Lecture Notes: Substitutions in a Minibinder Against a Phospholipid-Binding Protein

The target is a phospholipid-binding protein of the PBP family from Actinomycetes; the chain shown may be one domain of it.

Target sequence: MADQARDRATGPEGARDTGRGDVSSAGPSHSPASDLELRSPAFSEGASIPQRYSRQGGNEVPPLEWTRVPEGTEELALLCEDPDAPGGVFTHWVVTSIPPETARIDDALSAGAELGQNDFGELGWSGPQPPVGDGEHRYFFRLYAVDRPLGLGEGASAEDVHAAVDEHILATDTLVGLFAR

Starting design, a 72-residue minibinder: MKRYTREEKKEIRMKYFEYLLERLKEELNLSEEEAFDILVEVGEFENGGNGVEFQLSFEDVLEEVKEFIANQ

A model of the two together, with the target as the first chain:
Amino acid sequence: MADQARDRATGPEGARDTGRGDVSSAGPSHSPASDLELRSPAFSEGASIPQRYSRQGGNEVPPLEWTRVPEGTEELALLCEDPDAPGGVFTHWVVTSIPPETARIDDALSAGAELGQNDFGELGWSGPQPPVGDGEHRYFFRLYAVDRPLGLGEGASAEDVHAAVDEHILATDTLVGLFAR
Amino acid sequence: MKRYTREEKKEIRMKYFEYLLERLKEELNLSEEEAFDILVEVGEFENGGNGVEFQLSFEDVLEEVKEFIANQ
């Protein structure tokens, strides 16, 4: 059987052209486990989150965009969590009921996405405020594409989202930003 | 990143709160009741009482507490 899992024909369909070092030759070498992609126009993966999005710097909602939401997605959910906080994982953002046809957070919020409760006790985004001199903290923005509505409603916690997505995840992607005071 | 249940997260935070409480008692020579009341008030004053102390180092908490006391 040539490519039994050429049913994974998604894989090496592309013969390889290796005119240069083979880091990512054409075609199948770019088939990640998930195509869902989360990014921000305001900062790159592993880069600093601009001050305007920090709690003391302006507390503005950071822009986020995503592509390649899988077919079958009934809802997206977004979390922002800091695992480096002294008191344990600190939730900065919970957004649920994101329509699967949206591609940006501002559109999702306008289209009826629901705000959960962050660990400041507020609904929506509350920006980084890590300890002065504690070095950079990592802020994990995680987008979940799920195959059914979560049914959580306004005020959901990050823990509610984690429990509700279990066994229903079609795809996820993570963007990490840094912030220090 | 580890996932915690709601109950595990509460336990982690209770332990951190106890740590902050003991450090405030020592640094400011406060009774447990005084330190507890101030730590709760600082969290509620800054934030509605739900989280700021859990994001802060002890040194940051101490500075907030000193500022709170000075403004009474």
């Amino acid at each position: 059987m040539a490519d039994q899992a050429r049913d994974r024909a998604t894989g090496p369909e592309g013969a390889r052209d290796t005119g240069r070092g083979d880091v990512s030759s054409a075609g199948p070498s770019h088939s990640p486990a998930s195509d869902l992609e989360l990014r921000s126009p305001a900062f790159s993966e592993g880069a600093s989150i601009p001050q305007r999005y920090s709690r003391q710097g302006g507390n503005e909602v950071p822009p986020l965009e995503w592509t390649r939401v899988p077919e079958g997605t009934e809802e997206l959910a977004l979390l922002c969590e800091d695992p480096d906080a002294p008191g344990g994982v600190f939730t900065h953002w919970v957004v649920t009921s994101i329509p699967p046809e949206t591609a940006r957070i501002d559109d999702a919020l306008s289209a009826g996405a629901e705000l959960g409760q962050n660990d400041f006790g507020e609904l929506g985004w509350s920006g980084p405020q890590p300890p002065v001199g504690d070095g950079e903290h990592r802020y994990f923005f995680r987008l979940y594409a799920v195959d059914r509505p979560l049914g959580l409603g306004e005020g959901a916690s990050a823990e509610d989202v984690h429990a509700a997505v279990d066994e229903h995840i079609l795809a996820t992607d993570t963007l990490v930003g840094l912030f220090a005071r | 990143m580890k996932r915690y249940t709601r109950e595990e997260k509460k336990e982690i935070r209770m332990k951190y709160f106890e740590y902050l409480l003991e450090r405030l008692k020592e640094e400011l020579n406060l009774s447990e009741e005084e330190a507890f009341d101030i730590l709760v008030e600082v969290g509620e004053f800054e934030n509605g009482g739900n989280g700021v102390e859990f994001q802060l180092s002890f040194e940051d908490v101490l500075e907030e507490v000193k500022e709170f006391i000075a403004n009474q």

All structures and binding outcomes in these notes were computed from predicted models, and none has been measured in a laboratory.

1. The first mutant carried R6K + Q55W + D60I, compared with the starting design as the baseline. It was predicted to diminish binding, so the baseline stayed. Position 6 lies in the binder's first helix, 55 in the third and 60 in the fourth. R6K kept a positive charge, Q55W exchanged a polar side chain for a large aromatic one, and D60I removed a negative charge. Neither the baseline nor the mutant could be placed on the target with confidence, so no contact explains the result.

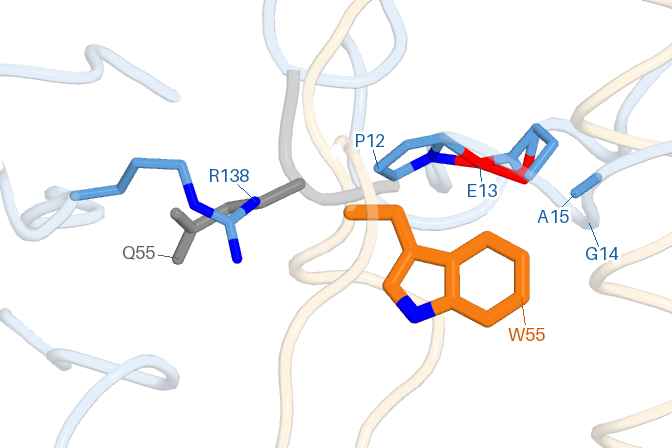
Close-up of Q55W, with the old binder laid onto the new pose: old side chain gray, new one orange, and target residues Pro12, Glu13, Gly14, Ala15 and Arg138 blue. In every panel, a dashed line is a polar contact in that particular model; the description keeps to bonds found in a majority of the models.

2. The next mutant combined Y4N + R13L on the same baseline. It was computed to be unfavorable and was set aside. Binder Tyr4 sits in the loop before the first helix, and Arg13 lies within that helix. Asparagine gave up an aromatic ring, while leucine gave up a positive charge. Either loss could matter, but without a trustworthy placement before or after, the model could not show what either residue touched.

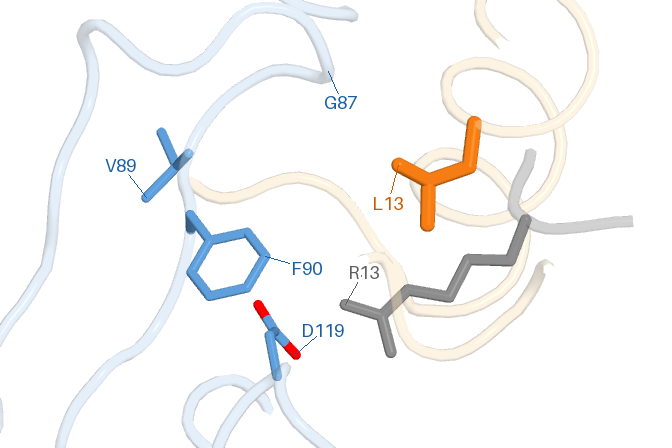
Close-up of R13L, with target residues Gly87, Val89, Phe90 and Asp119.

3. F54N + Q55K changed two neighbors in the binder's third helix. This mutant underperformed the baseline in silico, and neither substitution was carried forward. F54N replaced a large aromatic side chain with a small polar one; Q55K replaced a neutral side chain with a positively charged one. The binding pose was again uncertain on both sides of the comparison, so the drop has no contact-level explanation.

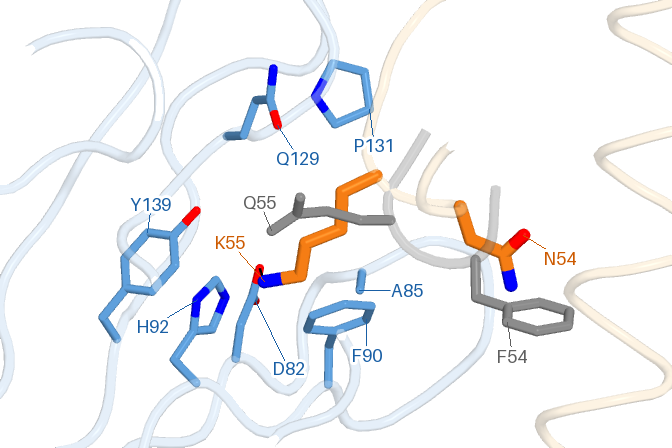
Close-up of Q55K and F54N, with target residues Asp82, Ala85, Phe90, His92, Gln129, Pro131 and Tyr139.

4. R3I + Q55P paired a substitution in the binder's first loop with one in its third helix. The mutant was predicted to be damaging, and the baseline was retained. Isoleucine removed the charge of Arg3. Proline is a poor fit within most helices, so Q55P may have disturbed the binder's own fold. That is only an inference, since no reliable contacts were available for either version.

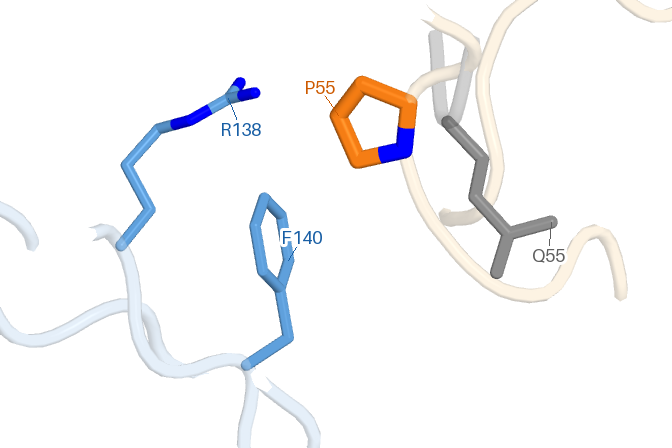
Close-up of Q55P, with the old binder laid onto the new pose and target residues Arg138 and Phe140.

5. L56I + S57N altered two adjacent residues in the loop after the third helix. Binding was again predicted to diminish, and the baseline did not change. L56I was a conservative swap between greasy side chains of equal size, whereas S57N put a bulkier polar group in place of a small one. With no dependable pose for either design, the contacts could not say which change mattered.

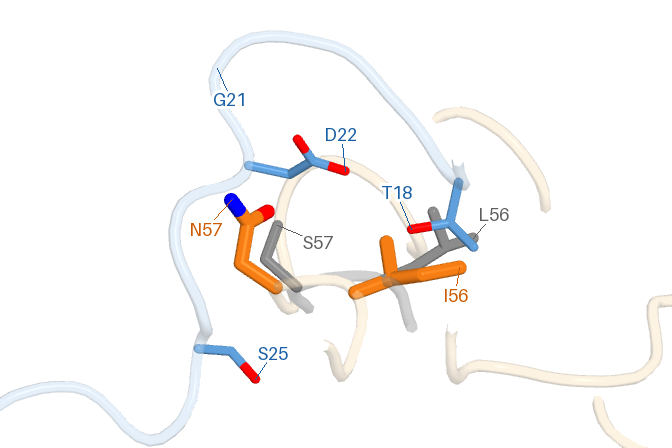
Close-up of L56I and S57N, with the old binder laid onto the new pose and target residues Thr18, Gly21, Asp22 and Ser25.

6. R3Y + R6K + V52I joined substitutions in the first loop, first helix and third helix. The mutant outperformed the baseline in silico and became the new baseline. It was also the first design to be placed with confidence. Binder Tyr3 hydrogen-bonded to target Arg142 and rested against His162. Lys6 lay along Glu159 and formed a salt bridge with Asp160, while Ile52 packed against Phe120. Tyrosine plausibly suited its site by offering both an aromatic ring and a polar group. The old contacts were unknown, however, so the gain cannot be divided among the three.

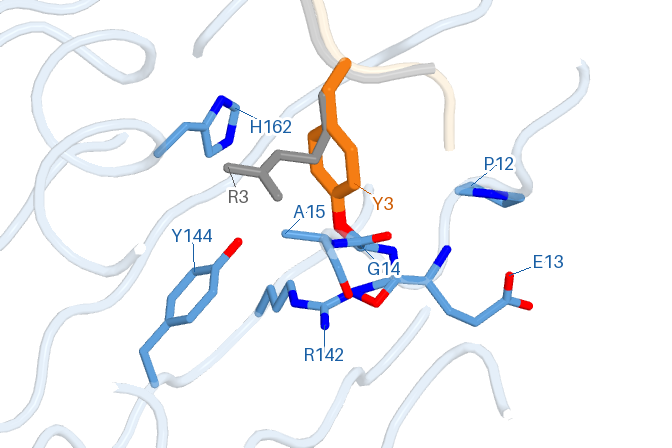
Close-up of R3Y, with the old binder laid onto the new pose and target residues Pro12, Glu13, Gly14, Ala15, Arg142, Tyr144 and His162.

7. Y4L + N50L placed leucine at two binder positions, one in the first loop and one in the third helix. The modelled interface deteriorated severely, and the substitutions were dropped. In the baseline, Tyr4 packed against target Val89, while Asn50 made only marginal contact with Asp119 and Gly121. The mutant had no reliable pose, so its replacement contacts are unknown. Leucine is greasy but lacks tyrosine's ring, which may have weakened the packing at Val89; the share due to N50L remains open.

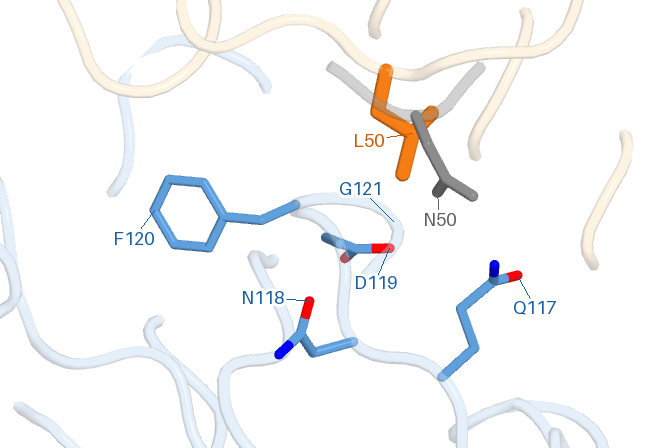
Close-up of N50L, with target residues Gln117, Asn118, Asp119, Phe120 and Gly121.

8. K9R + S57A came next, one substitution in the first helix and the other in the loop after the third. The mutant was predicted to be strongly damaging, so the baseline remained. Binder Lys9 had hydrogen-bonded to target Thr91, formed salt bridges with Asp119 and Glu159, and packed along Glu159. Ser57 had rested on Pro131. Confident placement was lost in the mutant. Arginine keeps lysine's positive charge, so loss of charge cannot be the explanation, and the two effects were not separated.

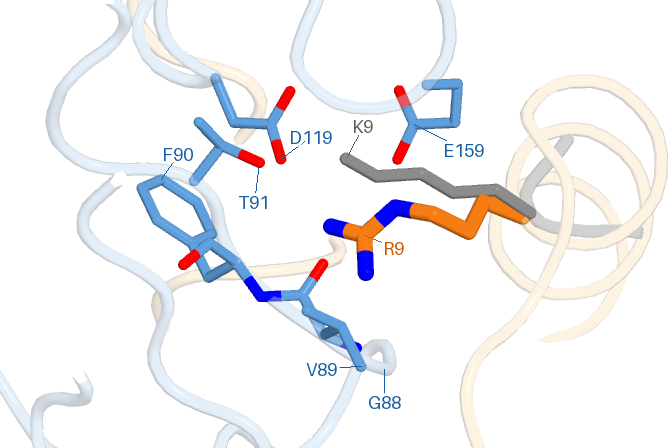
Close-up of K9R, with the variant laid onto the earlier design's pose and target residues Gly88, Val89, Phe90, Thr91, Asp119 and Glu159.

9. K15I + S57L was tried on the same baseline. Binding was predicted to diminish greatly, and neither substitution was kept. Lys15, in the binder's first helix, had no stable contact with the target, whereas Ser57 packed against target Pro131. The mutant could not be placed confidently. Leucine's extra bulk may have been awkward where a small serine had fitted, but K15I changed a charged residue at the same time and cannot be excluded as a cause.

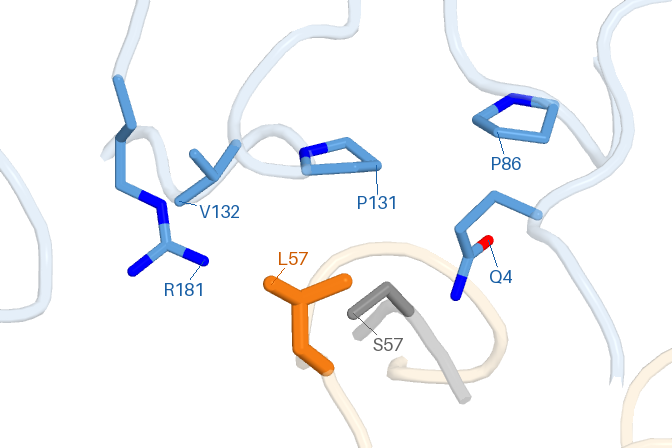
Close-up of S57L, with target residues Gln4, Pro86, Pro131, Val132 and Arg181.

10. K6V + R13H changed two basic residues in the binder's first helix. The mutant was computed to be highly unfavorable, leaving the baseline in place. Lys6 had packed on target Glu159 and paired with Asp160; Arg13 had packed on Asp119 and formed a salt bridge with it. No reliable pose survived. A likely reason is weaker charge pairing, since valine is neutral and histidine is usually only partly charged near neutral pH.

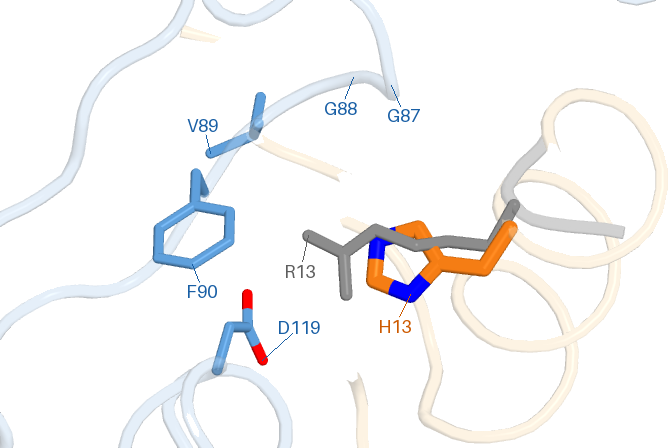
Close-up of R13H, with target residues Gly87, Gly88, Val89, Phe90 and Asp119.

11. Y3I + N47G altered two binder loops. The modelled interface improved, and the mutant became the baseline. Ile3 kept the packing against target His162 but lost tyrosine's hydrogen bond to Arg142. Position 47 had no stable target contact before or after. The pose shifted, however: binder Glu44 gained a salt bridge with Arg55, Glu46 packed on Gly121, and Ile52 added Gln129 to its contacts. These gains may have outweighed the lost hydrogen bond, although neither substitution can be credited alone.

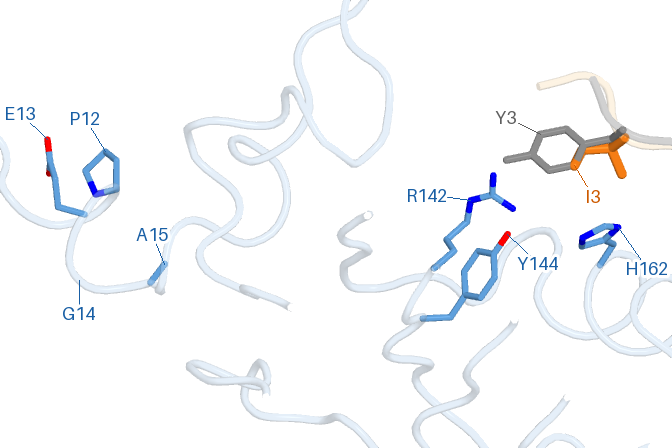
Close-up of Y3I, with target residues Pro12, Glu13, Gly14, Ala15, Arg142, Tyr144 and His162.

12. K6Y + R13Y put tyrosine at two basic positions in the first helix. It was predicted to be severely damaging and was not carried forward. In the baseline, Lys6 packed on target Glu159 and paired with Asp160. Arg13 packed on and paired with Asp119, and its side chain also hydrogen-bonded to the backbone of Gly87 and Val89. The mutant had no dependable placement. Tyrosine can form hydrogen bonds but is normally uncharged, so lost attraction to the acidic residues is a reasonable inference.

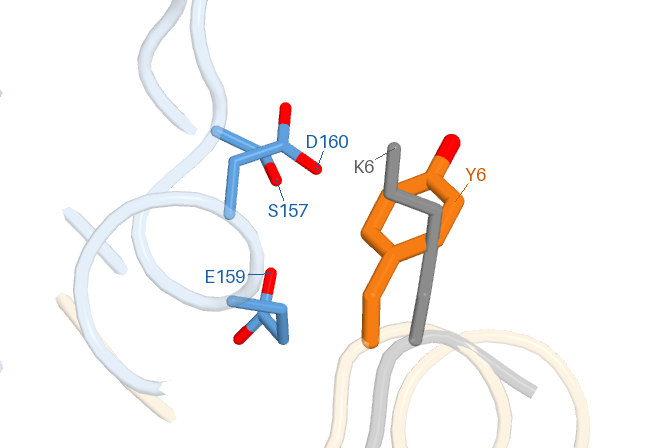
Close-up of K6Y, with the variant laid onto the earlier design's pose and target residues Ser157, Glu159 and Asp160.

13. I3Y + E53L returned tyrosine to the first loop and put leucine in the third helix. The mutant was predicted to boost binding and became the baseline. Tyr3 hydrogen-bonded to target Arg142 and packed on both Arg142 and His162, where Ile3 had touched only His162. Position 53 had no stable target contact in either design. As the pose shifted, binder Phe54 gained packing on Gly87, but Arg13 lost its hydrogen bonds to the backbone of Gly87 and Val89, and Glu44 lost its salt bridge with Arg55. The balance seems to have been favorable, with the individual contributions unresolved.

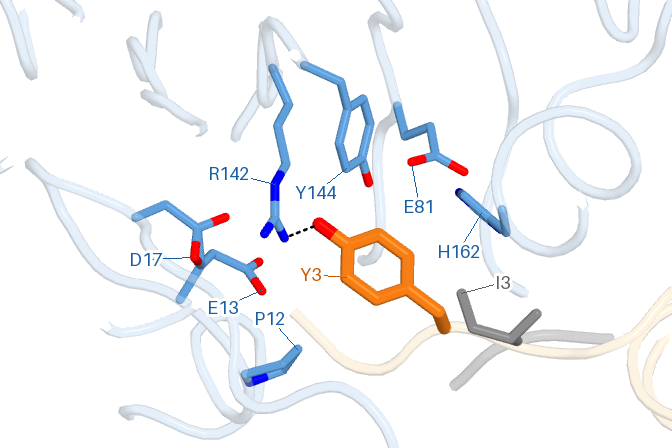
Close-up of I3Y, with target residues Pro12, Glu13, Asp17, Glu81, Arg142, Tyr144 and His162.

14. I38L + E64L put leucine in the binder's second and fourth helices. The mutant was computed to be favorable and replaced the baseline. Neither position had a stable target contact before or after, so direct contact does not explain the gain. Elsewhere, the side chain of Lys9 gained a hydrogen bond to the backbone of Val89, Arg13 packed on Asp119, and Phe54 packed on Phe90, while Met1 lost its packing on Val89. How the two substitutions led to those changes is not clear.

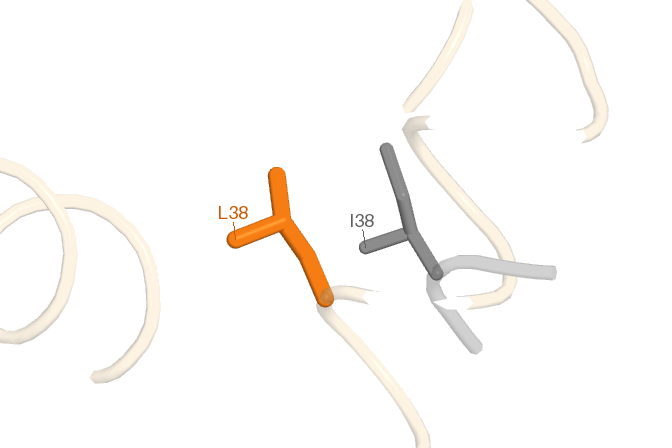
Close-up of I38L; no target residue lies close enough to be drawn.

15. K6A + K9R again changed two basic residues in the first helix. The mutant underperformed in silico, and the baseline was kept. Ala6 retained only a marginal contact with target Glu159, losing the salt bridge with Asp160. Arg9 preserved the bond to the backbone of Val89, the salt bridges with Asp119 and Glu159, and the packing on Glu159, but not the hydrogen bond to Thr91. Loss of the charge at position 6 is a plausible contributor, though K9R was not tested separately here.

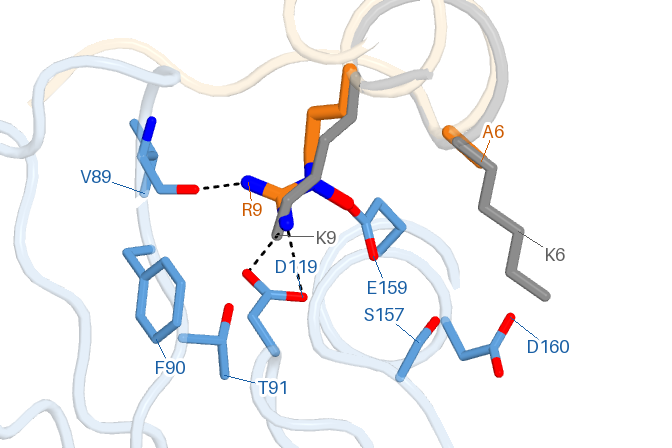
Close-up of K9R and K6A, with target residues Val89, Phe90, Thr91, Asp119, Ser157, Glu159 and Asp160.

16. L21E + F36Y added polarity in the binder's first and second helices. The mutant was predicted to be tolerated, with essentially no change in binding, and the baseline was left as it was. Neither position had a stable target contact in either version. Binder Asp60 did lose its salt bridge with target Arg181, yet the overall prediction hardly moved, so that loss may have been offset in a way the contacts do not reveal.

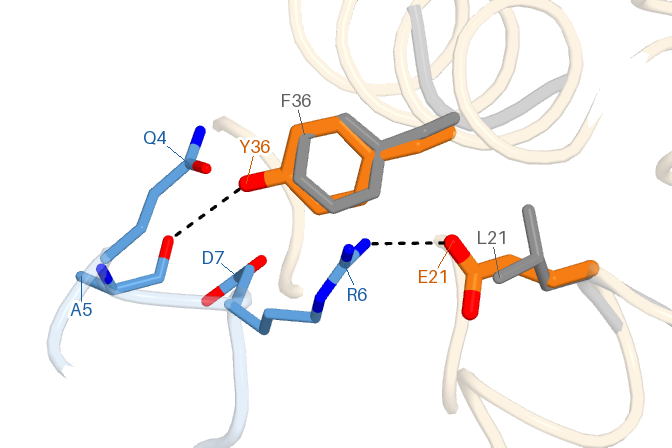
Close-up of F36Y and L21E, with the old binder laid onto the new pose and target residues Gln4, Ala5, Arg6 and Asp7.

17. K6R + I52Y joined a first-helix substitution to one in the third helix. It was computed to be unfavorable, so neither was adopted. Arg6 kept lysine's packing on target Glu159 and salt bridge with Asp160, and added a hydrogen bond to Ser157. Tyr52 still packed on Phe120 but lost Gln129. Elsewhere, Phe54 lost its packing on Phe90, Gln55 lost Pro130, and Asp60 lost a hydrogen bond to the backbone of Val132. Tyrosine's greater bulk may have disturbed this region, but the paired edit leaves that uncertain.

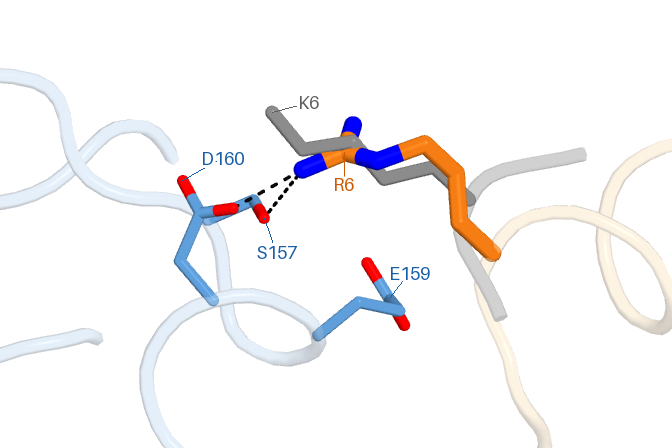
Close-up of K6R, with target residues Ser157, Glu159 and Asp160.

The overall best was the mutant from paragraph 14, predicted to bind far better than the starting design. It carried R3Y + R6K + I38L + N47G + V52I + E53L + E64L.

Final sequence: MKYYTKEEKKEIRMKYFEYLLERLKEELNLSEEEAFDLLVEVGEFEGGGNGILFQLSFEDVLELVKEFIANQ

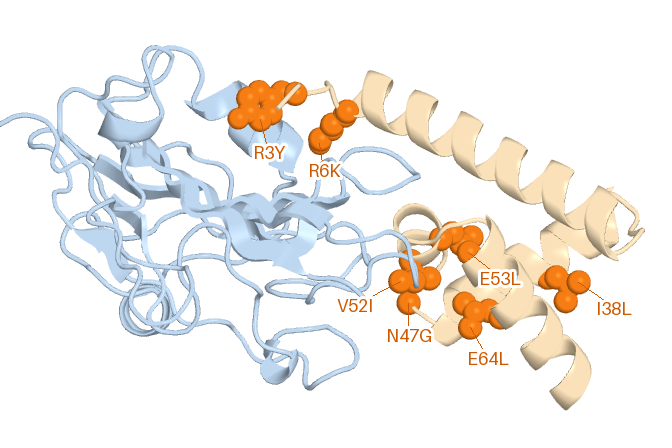
The whole final complex, with the target pale blue, the binder pale orange, and side chains that differ from the start shown as orange spheres.

What does this target want from a binder? The predictions favor a basic face on the first helix, where Lys6, Lys9 and Arg13 meet target Asp119, Glu159 and Asp160. Neutral replacements at 6 and 13 appeared only in weaker mutants. Charge alone may not be enough, because both mutants with K9R also fell, each with a second substitution.

Around this face, the final model favors aromatic and greasy contacts. Tyr4 packs on Val89, Tyr16 on Pro86 and Gly87, and Met1 on Glu81, Pro83 and Phe140. Ile52 meets Phe120 and Gln129, while Phe54 meets Gly87 and Phe90. At position 3, tyrosine reaches both Arg142 and His162, but isoleucine also featured in an improved mutant, so the preference is not settled.

The remaining contacts are more polar. Gln55 packs on Phe90, Gln129 and Pro130 and hydrogen-bonds to His92; Ser57 fits against Pro131; and Asp60 pairs with Arg181. Every mutant that altered 55 or 57 was predicted to be worse, as was the one that altered 60, which makes these residues sensible ones to preserve.

The predictions therefore advise against removing positive charge opposite the acidic residues, adding bulk at 57, or replacing Tyr4. Substitutions away from the interface can still matter, as I38L + E64L showed. Since every mutant carried at least two substitutions, these lessons remain provisional until each change is tested alone.